# An antibody Fv against a Hymenobacteraceae acyltransferase

A leucine in a loop was the landmark of this site on a Hymenobacteraceae acyltransferase, with hydrophobic side chains of the starting antibody gathered around it.

Target sequence: MKIIEPATTEQFEQYYRLRYQALREPWGQPEGSERLDDDASAIHAMLMNDAGEAVGVCRLHLNTLQEGQLRLMGIRKDQQGKQLGNKLIRYLEERARALGAERMTLEARDYAVNFYRRNGYEVVEKTYLLFGSIQHYRMAKQL

Starting Fv: VH: QVQLQESGPGLVKPSQTLSLTCSFSGFSHIERNGIFGWIRQPSGKGLEWLAYILNTGLIVYNPSLKSRLTISKDTSKNQVSLKITSVTAADTAVYFCARHKGRFLAYWGQGTLVTVSS VL: DIQMTQSTSSLSASVGDRVTITCRASQRINNRLAWYQQKPGKAVKLLIYYASNLQSGVPSRFSGSGSGTDYTLTISSLQQEDFATYFCQQAYNDHTTFGQGTKLEIK

Folding the sequences together gives this model.
């Protein structure tokens, strides 16, 4: 498996399809809900299997010169439970370090908190409900 | 190779607006959305940081100059621009653009001299 | 504002000398300090960041040390290409400030 940063129309089509399938479709959200207004300014990472299929997605942006933020981690359903999200986290943390970030933050869905803890993140505060049902927690890590 | 190159007017009259452009090359398509800033150096004096712009569009200005500064970025042209309004002789300096690594300045251009004179 | 003071504005040395340049911050800056090299007609070059980390591509004869308010750049064996002006920078806050520079001249 390898990680790429999508650049072509086809690569972004795979990227957004997986984001939708992992993070929107299971909660009945419409097509197009996977796209954010600020996606053009983010660093996008896509984990590819040997067959050239996307199996994981995540994005990074900087809130300040010192703080990066991960968003929209999604793993293809048949690949979940295989620790593939760790690869995306490590990749984007290194991209953030290269930009000079000293810390990382994210908004974890309640069921993902332990996954991020295993990657060195700690809960900072309880934040918001997504779609009226998914509790989120702000988590942070020193890089 | 990573390269930053400033261009500017050379000479500007007092009270006018100084406009500077920084062109960047040798960065990957992803790195072109990085963090860029501007620094100036009056003749025989120290360096003064002016502004930076993040890839998210967040802008931070030097507070002592904030009312006169505008920074912008055009990723499609691989350019970052700075404007300084209402210039005086105190604005005469060599102007540098730089690529940030956090608050440190990892790559610099060679600088462009701007003289404010009647 | 955090003032950065380089007490020596000019320093003469010969090739092969060990050279030390100092920088003092007006408050503690938690090792958020960088050193830069400026040569006429060339882009400014980052040498050291976080007080002691060597930037990629910088010769190992350059080193940085210090903590709190007092920081030092050392060149262990001066080379011909090292004659330049050296600036320190505090990176502790967004209003980053620089020392006035130390010009290193051939003796």
């Amino acid at each position: 498996m390898k990680i790429i940063e999508p650049a072509t129309t086809e690569q972004f089509e795979q990227y957004y399809r997986l984001r939708y399938q992992a993070l929107r479709e299971p909660w009945g959200q419409p097509e197009g809900s996977e796209r954010l207004d600020d996606d053009a300014s983010a660093i996008h990472a896509m984990l590819m299997n040997d067959a050239g299929e996307a199996v994981g997605v995540c994005r990074l942006h900087l809130n300040t010169l010192q703080e990066g933020q991960l968003r929209l981690m999604g793993i293809r359903k048949d690949q979940q439970g295989k620790q593939l999200g760790n690869k995306l986290i490590r990749y984007l943390e290194e991209r953030a370090r290269a930009l000079g970030a000293e810390r990382m933050t994210l908004e974890a869905r309640d069921y993902a908190v332990n996954f991020y803890r295993r990657n060195g993140y700690e809960v900072v505060e309880k934040t918001y409900l997504l779609f009226g049902s998914i509790q989120h927690y702000r988590m942070a890590k020193q890089l | 190779q990573v390269q930053l190159q400033e261009s500017g007017p050379g000479l500007v009259k007092p009270s006018q607006t100084l406009s500077l452009t920084c062109s960047f090359s040798g960065f990957s398509h992803i790195e072109r959305n990085g963090i860029f800033g501007w620094i100036r150096q009056p003749s025989g004096k120290g360096l003064e940081w002016l502004a930076y712009i993040l890839n998210t569009g967040l802008i931070v200005y030097n507070p002592s100059l904030k009312s006169r500064l505008t920074i912008s970025k055009d990723t499609s042209k691989n350019q970052v621009s700075l404007k300084i309004t209402s210039v005086t002789a105190a604005d005469t300096a060599v102007y540098f653009c730089a690529r940030h690594k956090g608050r440190f300045l990892a790559y610099w251009g060679q600088g462009t001299l701007v003289t404010v004179s009647s | 504002d955090i003032q950065m003071t380089q007490s020596t504005s000019s320093l003469s040395a010969s090739v092969g000398d060990r050279v030390t340049i100092t920088c003092r911050a007006s408050q503690r800056i938690n090792n958020r300090l960088a050193w830069y090299q400026q040569k006429p007609g060339k882009a400014v070059k980052l040498l050291i960041y976080y007080a002691s980390n060597l930037q990629s591509g910088v010769p190992s004869r350059f080193s940085g040390s210090g903590s709190g308010t007092d920081y030092t750049l050392t060149i262990s064996s001066l080379q011909q290409e090292d004659f330049a002006t050296y600036f320190c920078q505090q990176a502790y806050n967004d209003h980053t400030t620089f020392g006035q520079g130390t010009k290193l001249e051939i003796k």

All structures and binding outcomes here were computational predictions, not measurements. H: and L: mark the binder's heavy and light chains, each numbered sequentially, and target residues have no prefix.

That leucine, Leu65, lay against H:Ile35, H:Tyr52 and H:Leu54, while L:Arg32 and L:Tyr50 engaged Glu102. Each mutant was built on the template, meaning the best design so far.

## The heavy-chain loops

The first mutant was H:H29S + H:G102E + H:R103S. H:His29 had grazed Glu5 and Ala7, H:Gly102 had shared a backbone hydrogen bond with Leu99, and H:Arg103 had lain against Gln66 and hydrogen-bonded to it. The bottom line was far poorer predicted binding. No reliable pose emerged, but removing a positive charge and adding a negative one near Glu102 may have been costly.

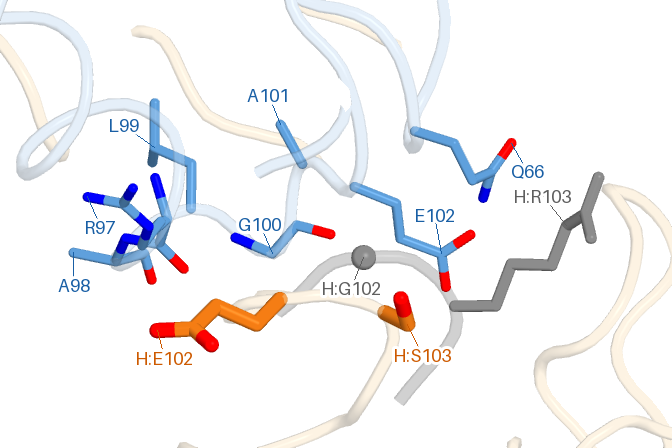
H:R103S and H:G102E overlaid on the earlier pose near Gln66, Leu99 and Glu102, with old side chains gray, new ones orange and target residues blue. These views use one predicted model apiece and draw its polar contacts as dashes; the text goes by what most predictions agree on, which may be fewer bonds.

H:Y52M + H:N55Y + H:R103Q replaced the ring on Leu65, an asparagine brushing Ser41, and the arginine on Gln66. The computed call was a large loss. The Fv could not be placed with confidence, so no contacts explained it, although both mutants so far had given up H:Arg103.

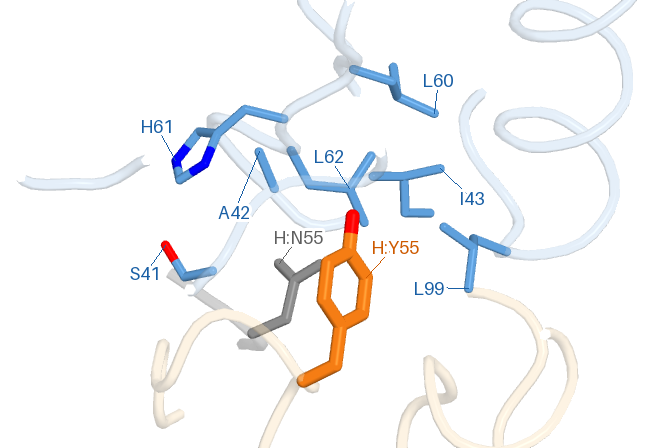
H:N55Y near Ser41, His61 and Leu62.

In H:Y52M + H:L54W + L:Y50R, the old heavy-chain residues had both touched Leu65, H:Leu54 had also met Leu62 and Thr64, and L:Tyr50 had hydrogen-bonded to Glu102. The predicted effect was unfavorable. Tryptophan may have crowded the leucine patch, but the pose was again uncertain, and the starting design remained the template.

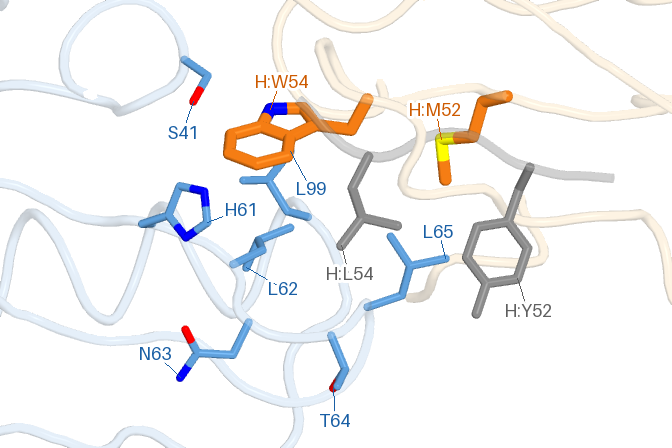
H:L54W and H:Y52M beside Leu62, Thr64 and Leu65.

H:G57R changed a CDR-H2 glycine that had no lasting contact with the target. Upon this mutation, the complex was predicted to form far more readily, and the mutant became the template. The arginine made a salt bridge with Asp38 and rested against His61, hydrogen-bonding to it.

The pose shifted too. H:Ile30 and H:Asn33 reached Arg95, H:Ile35 left Leu62 and Leu65 for Leu99, and H:Leu54 let go of Thr64. A long polar side chain probably helped by reaching a surface that glycine could not.

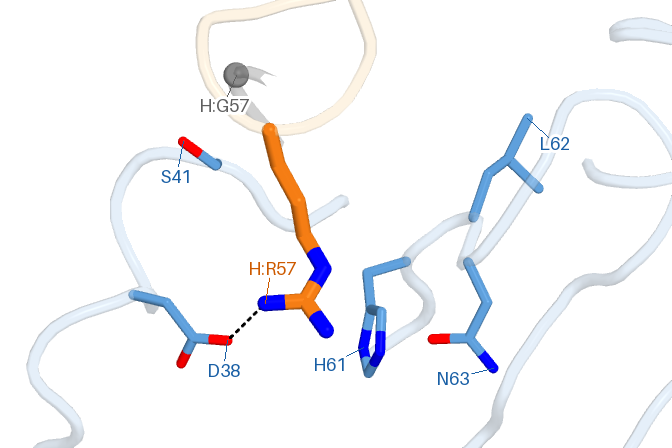
H:G57R beside Asp38, Ser41 and His61.

## CDR-H3 and the helix end at Ala98

H:I35L + H:G102L + L:D94S came next. H:Ile35 had sat on Leu99, the H:Gly102 backbone now bonded to that of Ala98, and L:Asp94 had touched Leu65 and hydrogen-bonded to Gln66. The prediction was a large regression from the template. H:Leu35 moved to Leu65, H:Leu102 kept the backbone bond and leaned on Ala98, and L:Ser94 only skimmed its partners. Loosened contacts at Leu99 and Gln66 were plausible causes.

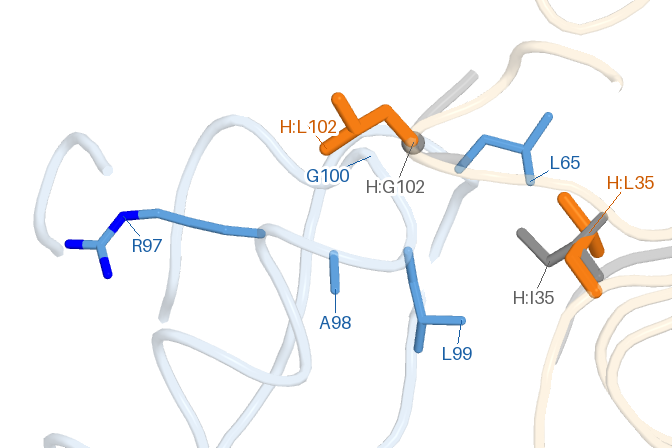
H:G102L and H:I35L with Leu65, Ala98 and Leu99.

H:K101E + H:G102L + L:N93G replaced the same glycine, along with a lysine grazing Ala98 and an asparagine grazing Gln66. The upshot was improved predicted binding, and all three mutations entered the template. Their own contacts hardly changed, though H:Arg103 gained a hydrogen bond to the Leu65 backbone. The cause of the gain was unclear, but H:Leu102 was evidently tolerable, pointing suspicion at its earlier companions.

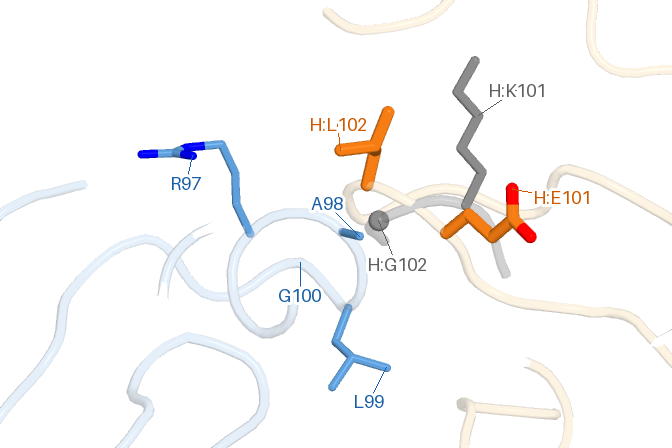
H:G102L and H:K101E beside Arg97, Ala98 and Leu99.

## The Arg95 helix and the Ser41 loop

In H:I30Y + H:R57S + H:V60Y, the isoleucine had lain against Glu5 and Arg95, the arginine had engaged Asp38 and His61 while close to the like-charged Arg59, and the valine had touched Leu65. The binding call was a large predicted loss. H:Tyr30 kept a backbone hydrogen bond to Arg95 but no longer packed against it, H:Ser57 scarcely reached Ser41, and H:Tyr60 stayed on Leu65. Shortening the arginine and losing packing on Arg95 probably both mattered.

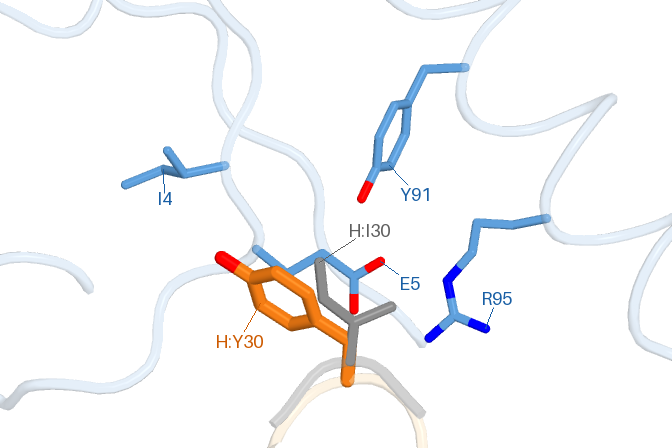
H:I30Y among Glu5, Tyr91 and Arg95.

H:I30T + H:R57G + L:G93D replaced that same isoleucine and arginine, plus the glycine brushing Gln66. The modelled effect was unfavorable. Threonine preserved the isoleucine's contacts and aspartate stayed peripheral, whereas glycine abandoned Asp38 and His61, making that reversion the likeliest cause.

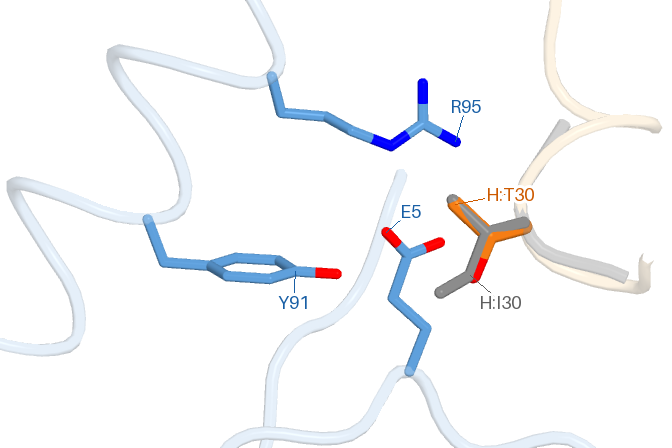
H:I30T with Glu5, Tyr91 and Arg95.

H:I30F + H:T56M + H:L58T altered the isoleucine again, a threonine hydrogen-bonded to Ser41, and a leucine resting on Leu62 and Thr64. The complex was expected to form less readily. H:Phe30 lost packing on Arg95, H:Met56 lost the Ser41 bond, and H:Thr58 gave up Thr64 while gaining a bond to the Leu62 backbone. Neither aromatic replacement had reproduced the fit of H:Ile30, suggesting that a compact branched side chain suited that spot.

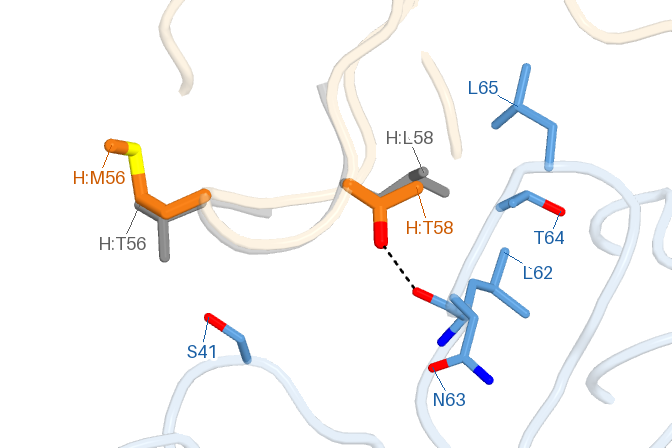
H:L58T and H:T56M near Ser41, Leu62 and Thr64.

## Around Leu65 and Gln66

H:R57E + L:D94S + L:H95Y reversed the charge facing Asp38, shortened the aspartate on Leu65 and Gln66, and replaced a histidine with no stable contact. Predicted binding was about level with the template, which was retained. H:Glu57 settled against Ser41, L:Ser94 kept the Gln66 bond, the L:Gly93 backbone gained one, and L:Tyr95 found no steady partner. This suggested that length mattered more than charge at H:57.

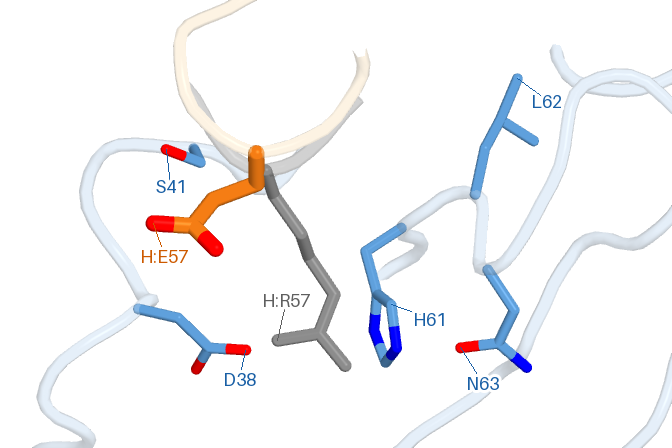
H:R57E near Asp38, Ser41 and His61.

Next was H:N55L + H:R103N + L:G93Y. H:Asn55 had hydrogen-bonded to the Ser41 backbone, H:Arg103 had paired with Glu102 and bonded to the Leu65 and Gly100 backbones, and L:Gly93 had brushed Gln66. The model gave a large regression, with no dependable pose. Leucine's side chain cannot hydrogen-bond and asparagine lacks arginine's reach and charge, so lost polar anchors were a reasonable guess.

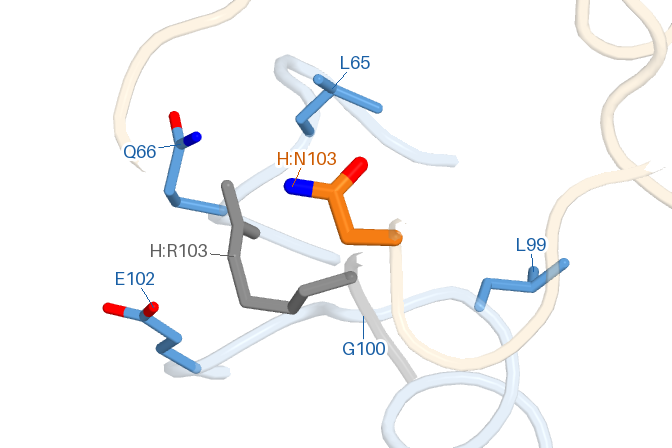
H:R103N with Leu65, Gly100 and Glu102.

L:D94S alone isolated the aspartate on Leu65 and Gln66. The result was poorer predicted binding. Serine held the Gln66 bond but lost the packing on Leu65, probably for lack of size. H:Arg103 also lost its Leu65 bond, though both losses had occurred without net cost in the mutant carrying H:R57E, where other changes may have compensated.

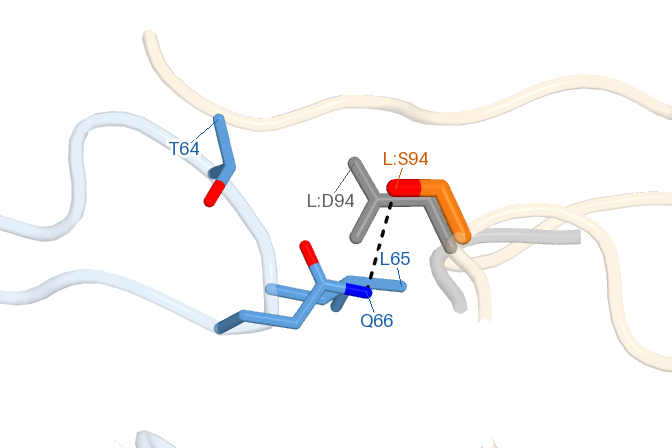
L:D94S beside Thr64, Leu65 and Gln66.

## The acidic residues Glu5 and Glu102

In H:H29Y + H:N33K + H:T56P, the histidine had touched Ala7 and bonded to the Glu5 backbone, the asparagine's backbone had bonded to Arg95, and the threonine to Ser41. The computed call was a gain, and this mutant became the template. H:Tyr29 lay along Glu5, Pro6 and Ala7, hydrogen-bonding to the Pro6 backbone, while H:Lys33 formed a salt bridge with Glu5 despite nearby Arg95. These contacts apparently outweighed losses in CDR-H2, where H:Pro56 merely grazed Ser41 and H:Arg57 traded its salt bridge and His61 contacts for packing against Asp38 and Ser41.

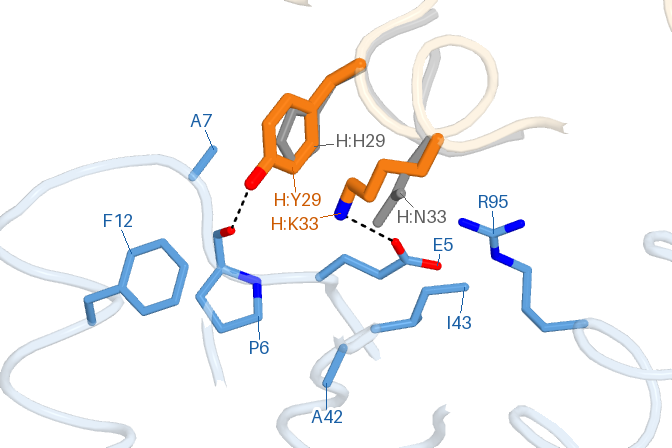
H:H29Y and H:N33K with Glu5, Pro6, Ala7 and Arg95.

L:R32E + L:Y50H + L:Y92F replaced an arginine paired with Glu102, a tyrosine that no longer held the target, and another skimming Gln66. The predicted effect was unfavorable, and the template stood. Neither L:Glu32 nor L:His50 made steady contact, and L:Phe92 remained marginal, so the broken salt bridge was the likely reason.

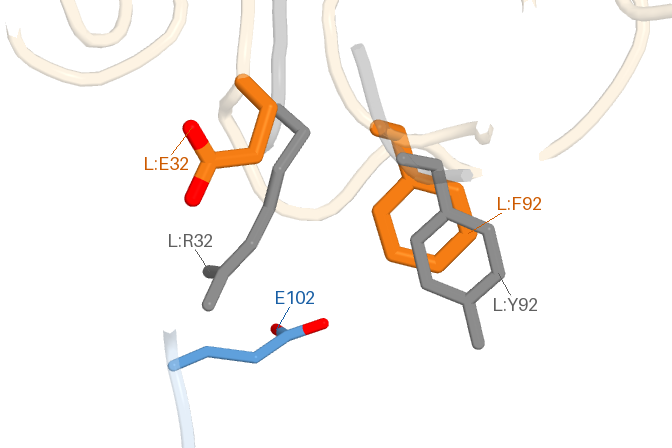
L:R32E and L:Y92F with Glu102.

## The whole interface

The best design carried H:H29Y + H:N33K + H:T56P + H:G57R + H:K101E + H:G102L + L:N93G and was predicted to bind far better than the starting Fv.

Final Fv: VH: QVQLQESGPGLVKPSQTLSLTCSFSGFSYIERKGIFGWIRQPSGKGLEWLAYILNPRLIVYNPSLKSRLTISKDTSKNQVSLKITSVTAADTAVYFCARHELRFLAYWGQGTLVTVSS VL: DIQMTQSTSSLSASVGDRVTITCRASQRINNRLAWYQQKPGKAVKLLIYYASNLQSGVPSRFSGSGSGTDYTLTISSLQQEDFATYFCQQAYGDHTTFGQGTKLEIK

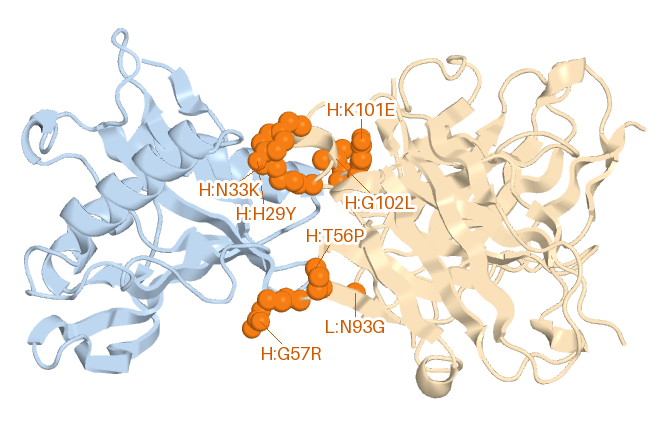
The final complex, with the target pale blue, the binder pale orange and side chains differing from the start as orange spheres.

The predictions favored hydrophobic cover for Leu62, Leu65 and Leu99, supplied by H:Ile35, H:Tyr52, H:Leu54, H:Leu58 and H:Val60. Around it, the clearest preferences, from single mutations, were a long polar side chain at H:57 and aspartate over serine at L:94. Combined mutations suggested arginines at H:103 and L:32 for Glu102, an aromatic at H:29 and a positive charge at H:33 for the Glu5 loop, a compact branched residue at H:30, and a hydrogen-bond donor at H:55. The predictions argued against shortening H:Arg57 and, more tentatively, against removing either partner of Glu102 or putting bulky rings at H:30 and H:54.